Scientist: What surface does this minibinder cover on its target, a NUDIX hydrolase?

Colleague: Mostly loops, where prolines and histidines sit among charged side chains. The 64-residue binder lays its second and third helices across them. All structures and outcomes here are computational, predicted rather than measured.

Scientist: The target sequence is: MQLRNPIPTVDIIIELSGGIVLIKRKNPPLGWALPGGYVEYGESAENAARREAREETGLEIEDLQQFHTYSDPHRDPRHHTISVVFIARGIGKPKANDDATDIGVFTQNTLPEPLAFDHSNILSDYFSKSIKS

The starting binder, our first reference, is: MTIEELYSELTEDEIKEFKEYFPAYLEKYGPFNGFSNLKSEEAYEEILQQFLQAFVDVNKKFFR

Structure prediction before any mutation:
């Protein structure tokens, strides 16, 4: 019997300049998303969060707080993933990498559309300061 | 790759999984992910091809 476990991922709500950081994805699913990615084998979720923030936004992050784990089996169209979502304070100037077409800092009233994955639900929870899983 | 070629990269069990996951994602998250305007068979097939390609790539990376 072959094990087919969910793939662990992280996403980071990076607080910067009075907003939060989103990237515009170049690959499916298209749309705006939280910076994030897969946890590599041998890597803690916290280190994955720091690595993905650096890789995707050029930002260092501090004051990591684990916000909530999002685990709807259908939240990712590519495969069954689980996302450990962090809140963190961003340090530096945001810069999109080659895997994104754009990057920005947004407030609740300026969120771009569309949002990828279940990230609309994640941000709704974050801005309401309430988790409605 | 064409949709037919992409399906040929998958096992029968993987195809069954994709056919469950893709519609479930579209139903629950579709409008929020830019898929709200599936106005033609060609638009549907383009999105299907993109997601099927991503599904194949994930299977090669993590399960092959």
């Amino acid at each position: 019997m072959q094990l087919r476990n969910p793939i662990p991922t992280v996403d980071i709500i990076i607080e910067l300049s009075g907003g939060i950081v989103l990237i515009k994805r170049k690959n499916p699913p298209l749309g705006w998303a939280l910076p994030g990615g897969y946890v590599e084998y041998g890597e803690s979720a916290e280190n994955a969060a720091r690595r993905e923030a650096r890789e995707e936004t050029g930002l260092e992050i501090e004051d990591l707080q684990q916000f909530h784990t999002y685990s709807d089996p259908h939240r990712d169209p590519r495969h069954h993933t689980i996302s450990v979502v962090f809140i963190a304070r961003g340090i530096g100037k945001p810069k999109a990498n080659d895997d994104a077409t754009d990057i920005g800092v947004f407030t609740q009233n300026t969120l771009p559309e569309p949002l990828a994955f279940d990230h609309s639900n994640i941000l709704s929870d974050y801005f309401s300061k309430s988790i409605k899983s | 790759m064409t949709i037919e070629e992409l399906y040929s990269e998958l096992t029968e069990d993987e195809i069954k999984e994709f056919k469950e996951y893709f519609p479930a994602y579209l139903e629950k998250y579709g409008p929020f992910n830019g898929f709200s305007n599936l106005k033609s068979e060609e638009a549907y097939e383009e999105i299907l091809q993109q997601f099927l390609q991503a599904f194949v790539d994930v299977n090669k990376k993590f399960f092959r």

Each trial mutates the reference, meaning the best design so far. What does Pro31Arg do?

Colleague: Pro31, in helix 2, has no steady contact with the target, and the calculation is indifferent to the swap. Arginine finds no partner either, which probably explains why.

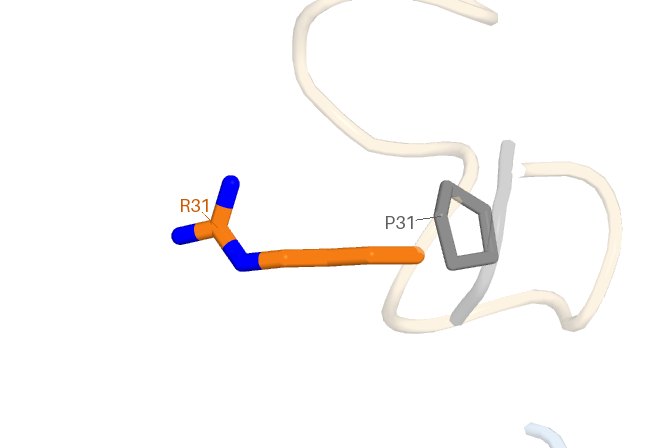
Pro31Arg, with the old side chain gray and the new one orange; target residues, otherwise blue, are too distant to appear. Only one of the repeated predictions is pictured each time, with dashes for its possible hydrogen bonds; the discussion ignores those that don't recur across predictions.

Scientist: And Phe32Glu, next door?

Colleague: Phe32 rests against target Ser120 and shares a backbone hydrogen bond with target Leu115. Predicted binding stays about the same. The variant's placement is uncertain, though, so its contacts offer no explanation.

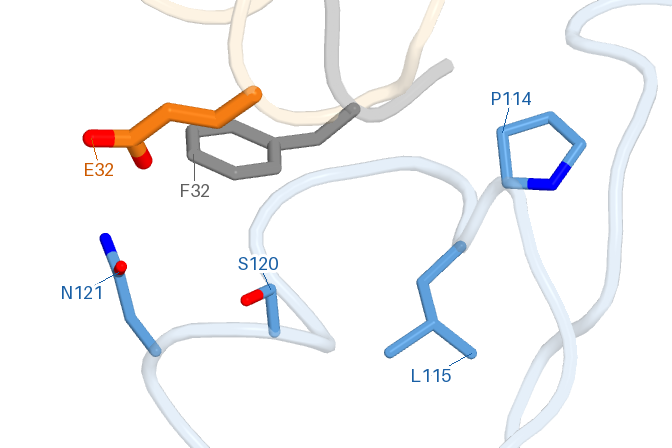
Phe32Glu, laid onto the reference pose beside target Pro114, Leu115, Ser120 and Asn121.

Scientist: What about Phe32Ser?

Colleague: Removing the same ring from beside target Ser120 again comes out neutral. Serine keeps the bond to target Leu115, which needs only backbone atoms, so the ring seems dispensable.

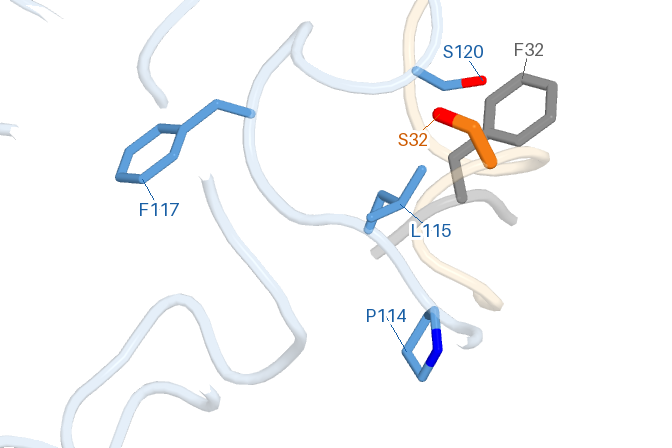
Phe32Ser with target Pro114, Leu115, Phe117 and Ser120.

Scientist: How does Tyr21Arg fare?

Colleague: Tyr21, in helix 2, lies against target His74, His79 and His80. The mutation is expected to help, and this variant becomes the reference. Arginine hydrogen-bonds to the target backbone at Pro73 and Asp76 while touching Pro77, His79 and His80. Its long side chain ends in several hydrogen-bond donors, which probably suit the loop's carbonyl oxygens.

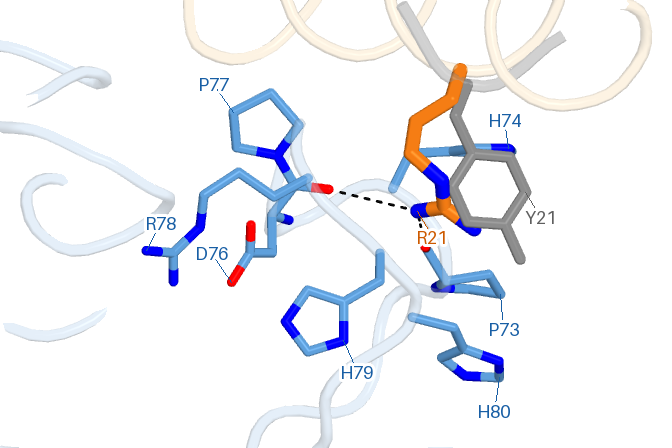
Tyr21Arg beside the target loop from Pro73 to His80.

Scientist: What happens in helix 3 with Val58His?

Colleague: Val58 sits against target Arg78 and His79. Histidine is strongly disfavored by the calculation, and no reliable pose emerges. A larger, polar ring may not fit where the compact valine does.

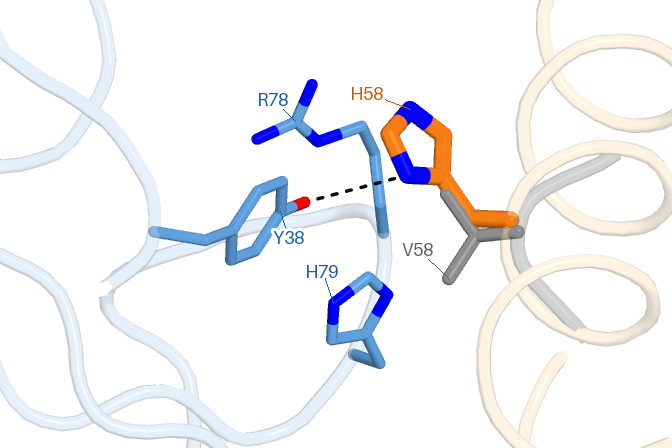
Val58His with target Tyr38, Arg78 and His79.

Scientist: And Arg21Tyr/Val58Asp?

Colleague: That replaces both the arginine bonded to the target loop's backbone and the same valine. It is expected to hurt badly, and leaves no trustworthy pose. Tyr21 is compatible with a defined interface in the starting design, so I suspect an added cost from burying aspartate's charge.

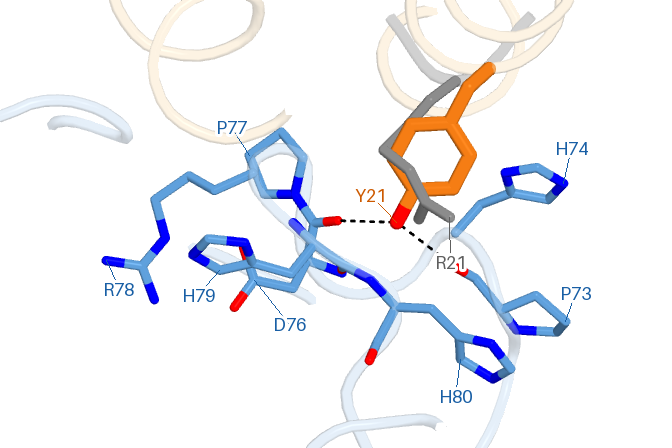
The Arg21Tyr mutation with target Pro73, His74, Asp76, His79 and His80.

Scientist: What does a bulky ring do, as in Pro31Trp?

Colleague: In the current reference, Pro31 just grazes target Pro114. The prediction hardly moves, so proline stays. Like arginine, tryptophan makes no lasting contact, suggesting that this position contributes little to the interface.

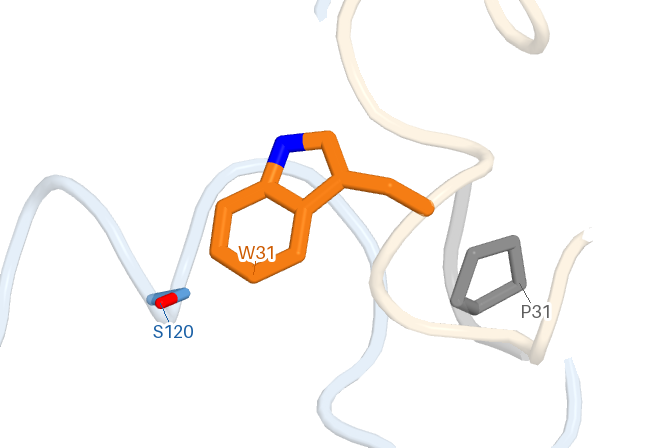
Pro31Trp near target Ser120, with the old binder laid onto the new pose.

Scientist: How about Lys28Arg/Tyr29Phe?

Colleague: Both helix 2 residues hold target Asp72, Lys28 by a salt bridge and Tyr29 by a hydrogen bond. Tyr29 also touches target His74, Arg75, Phe117 and Asp118. The calculation heavily disfavors the pair and cannot place the binder with confidence. Phenylalanine lacks the hydroxyl and arginine reshapes the charged tip, so the hold on Asp72 may fail, but either mutation could be responsible.

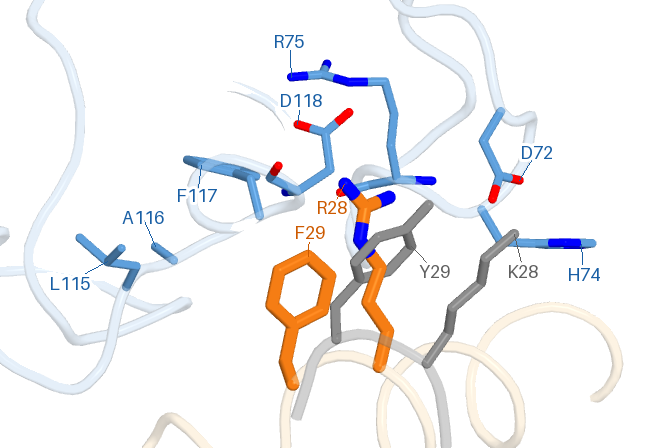
Lys28Arg/Tyr29Phe, laid onto the reference pose near target Asp72, Arg75, Phe117 and Asp118.

Scientist: What of Tyr25Trp/Phe55Tyr?

Colleague: Tyr25, in helix 2, covers target Arg75, Asp76, Pro77 and Phe117, and hydrogen-bonds to Phe117's backbone. Phe55, in helix 3, meets target Arg78. Together the mutations are expected to hurt. Tyr55 keeps its contact, while Trp25 bonds to the target backbone at Arg75. Both Trp25 and binder Tyr29 lose touch with target Phe117, a plausible cause, though neither mutation is tested alone.

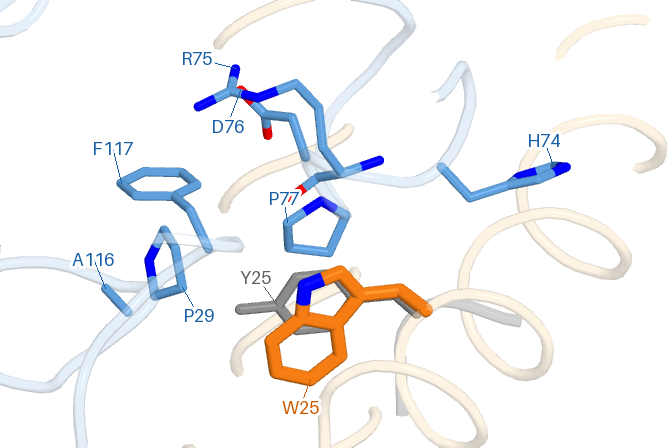
The Tyr25Trp mutation with target Arg75, Asp76, Pro77 and Phe117.

Scientist: And Arg21Met?

Colleague: Arg21 bonds to the target backbone at Pro73 and Asp76. Methionine is disfavored by the calculation. It touches target His74 and Pro77 but, like tyrosine, makes neither bond, which supports the idea that this site rewards arginine's donors.

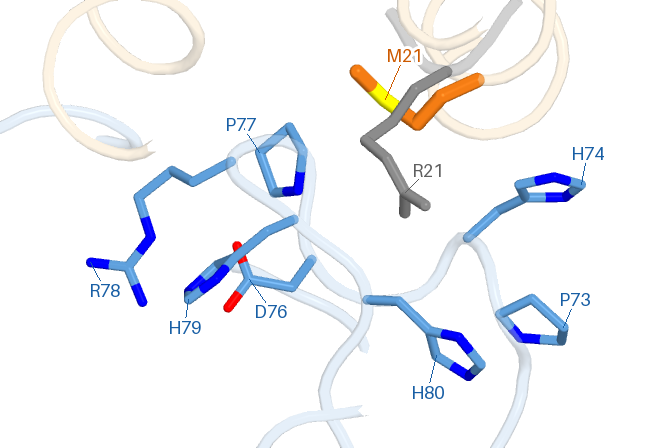
Arg21Met with target Pro73, His74, Asp76 and Pro77.

Scientist: What does Glu17Ala do?

Colleague: Glu17, in helix 2, forms a salt bridge with target Arg4. Trimming it is expected to hurt. Alanine has no steady target contact, so the missing charge pair is the likely cost.

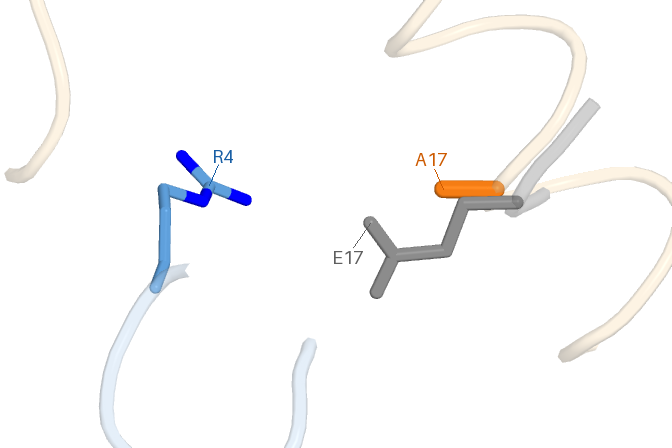
Glu17Ala with target Arg4.

Scientist: How does Tyr25Phe/Phe51Met compare?

Colleague: Tyr25 has its bond to the backbone of target Phe117, and Phe51, in helix 3, lies against target Pro29 and Pro77. The calculation gives roughly a tie, so the reference stands. Phe25 loses the bond but still touches Phe117, and Met51 keeps both prolines. Ring packing at 25 may matter more than the hydroxyl, although a new bond from binder Gln50 to the backbone of target Leu30 could mask a loss.

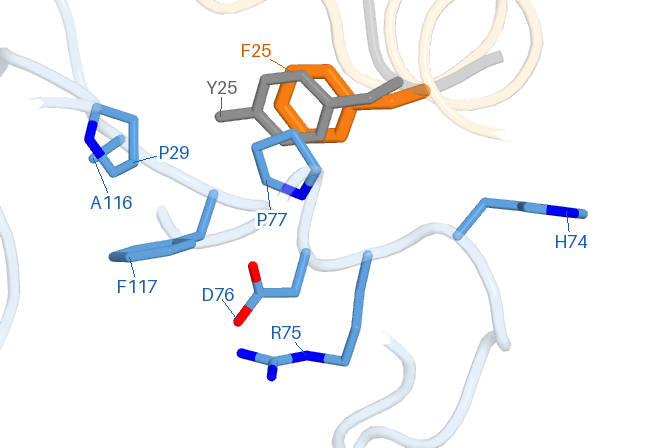
The Tyr25Phe mutation with target Arg75, Pro77 and Phe117.

Scientist: And Lys28His/Arg64Glu?

Colleague: Lys28 pairs with target Asp72, while Arg64, at the binder's tail, has no steady partner. This combination is expected to hurt. His28 only brushes Asp72, and Glu64 stays unengaged. A shorter, mostly uncharged histidine probably cannot replace the salt bridge, though the charge reversal at 64 may contribute.

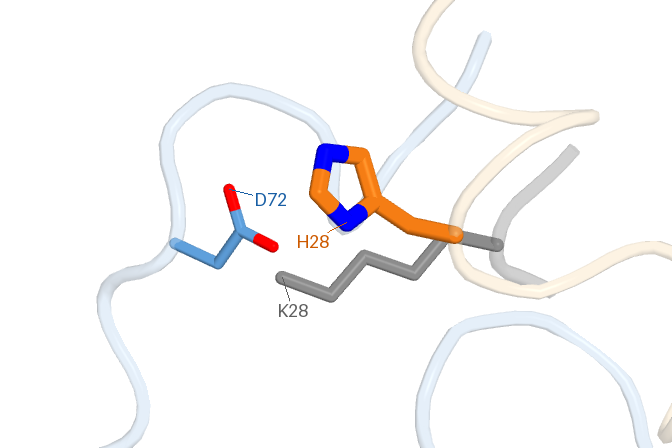
The Lys28His mutation with target Asp72.

Scientist: What about Glu17Phe?

Colleague: This again replaces the partner of target Arg4. It is strongly disfavored by the calculation, with no dependable pose. Alanine also removes the charge but costs less, so the ring's bulk may add a penalty.

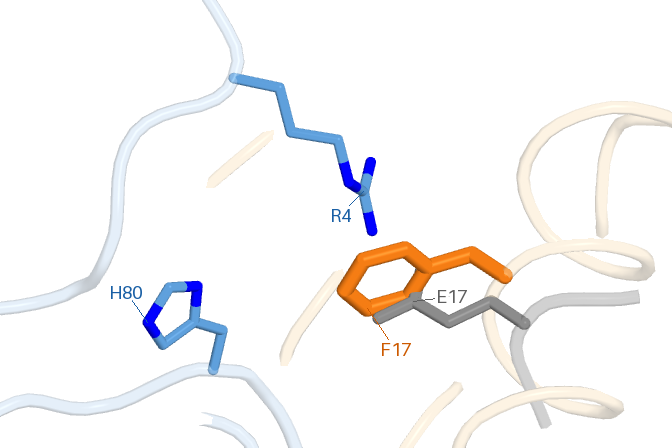
Glu17Phe with target Arg4 and His80.

Scientist: What comes of Phe32Ser/Phe51Tyr?

Colleague: In this reference Phe32 only skims target Pro114, and Phe51 contacts target Pro29 and Pro77. The pair is favored by the calculation, and both mutations enter the reference. Ser32 has no steady contact here. Tyr51 keeps both prolines, adds target Pro28 and hydrogen-bonds to the backbone of target Leu30. Since Phe32Ser alone is neutral in the starting design, the tyrosine's hydroxyl is the likelier source of the gain.

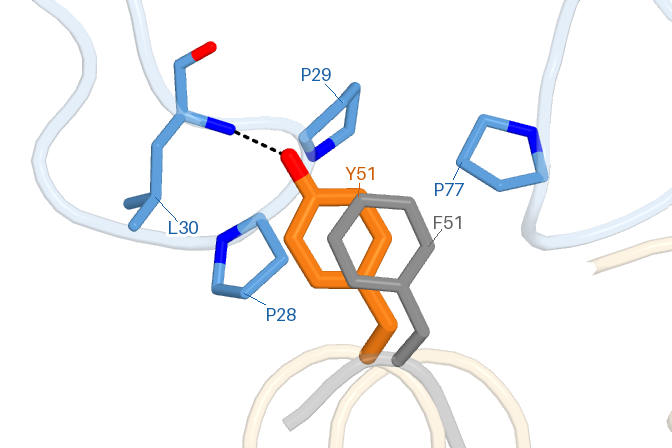
The Phe51Tyr mutation with target Pro28, Pro29, Leu30 and Pro77.

Scientist: And Gln50His/Phe62Ser?

Colleague: Both are in helix 3, where Gln50 lightly touches target Pro28 and Leu30, and Phe62 leans on target Tyr38 and His79. Predicted binding is essentially unchanged, so neither is kept. His50 grazes Pro28, Ser62 loses the ring's contacts, and binder Asn33 gains a bond to the backbone of target Phe117. Either the ring adds little or its loss is offset.

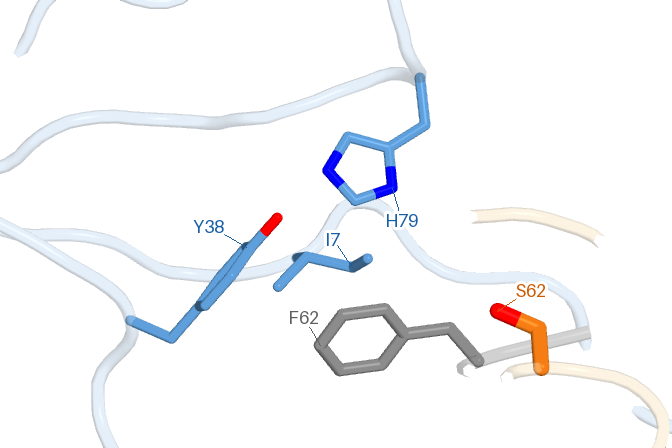
The Phe62Ser mutation with target Ile7, Tyr38 and His79.

Scientist: What does Ala54Arg do?

Colleague: Ala54, in helix 3, touches target Pro28 and Arg78. Arginine is expected to help, and it joins the reference. It lies along target Asn27, Pro28 and Arg78 and hydrogen-bonds to Pro28's backbone, while binder Asn33 again bonds to target Phe117. These gains apparently outweigh bringing a positive charge close to target Arg25 and Arg78.

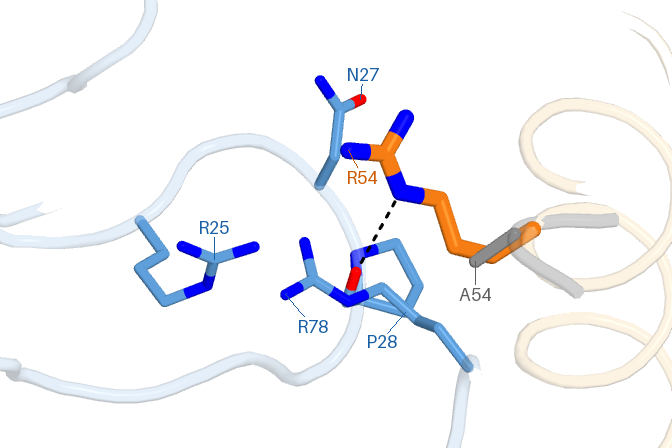
Ala54Arg with target Arg25, Asn27, Pro28 and Arg78.

Scientist: Which design is best overall?

Colleague: The one carrying Tyr21Arg/Phe32Ser/Phe51Tyr/Ala54Arg. The calculation favors it over the start by a wide margin and models its interface confidently. Its sequence is: MTIEELYSELTEDEIKEFKERFPAYLEKYGPSNGFSNLKSEEAYEEILQQYLQRFVDVNKKFFR

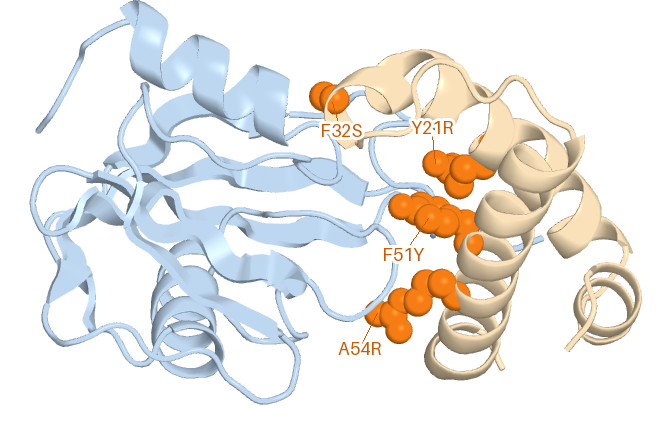
The whole final complex, with the target pale blue, the binder pale orange and side chains that differ from the start as orange spheres.

Scientist: So what does this target want from a binder?

Colleague: The predictions favor side chains that lie against its loops while donating hydrogen bonds to their backbone. Binder Arg21 does this at target Pro73 and Asp76, Tyr51 at target Leu30, and Arg54 at target Pro28.

They also favor keeping the charge pairs, binder Glu17 with target Arg4 and probably binder Lys28 with target Asp72, supported by binder Tyr29. Position 25 seems to want a tyrosine-sized ring against target Phe117, and position 58 a compact nonpolar side chain beside target Arg78. Binder positions 31 and 32 look tolerant.

They argue against alanine or phenylalanine at 17, methionine or tyrosine at 21, and histidine or, probably, aspartate at 58. Tryptophan at 25 and replacements at 28 and 29 also look risky, though that evidence comes from paired mutations.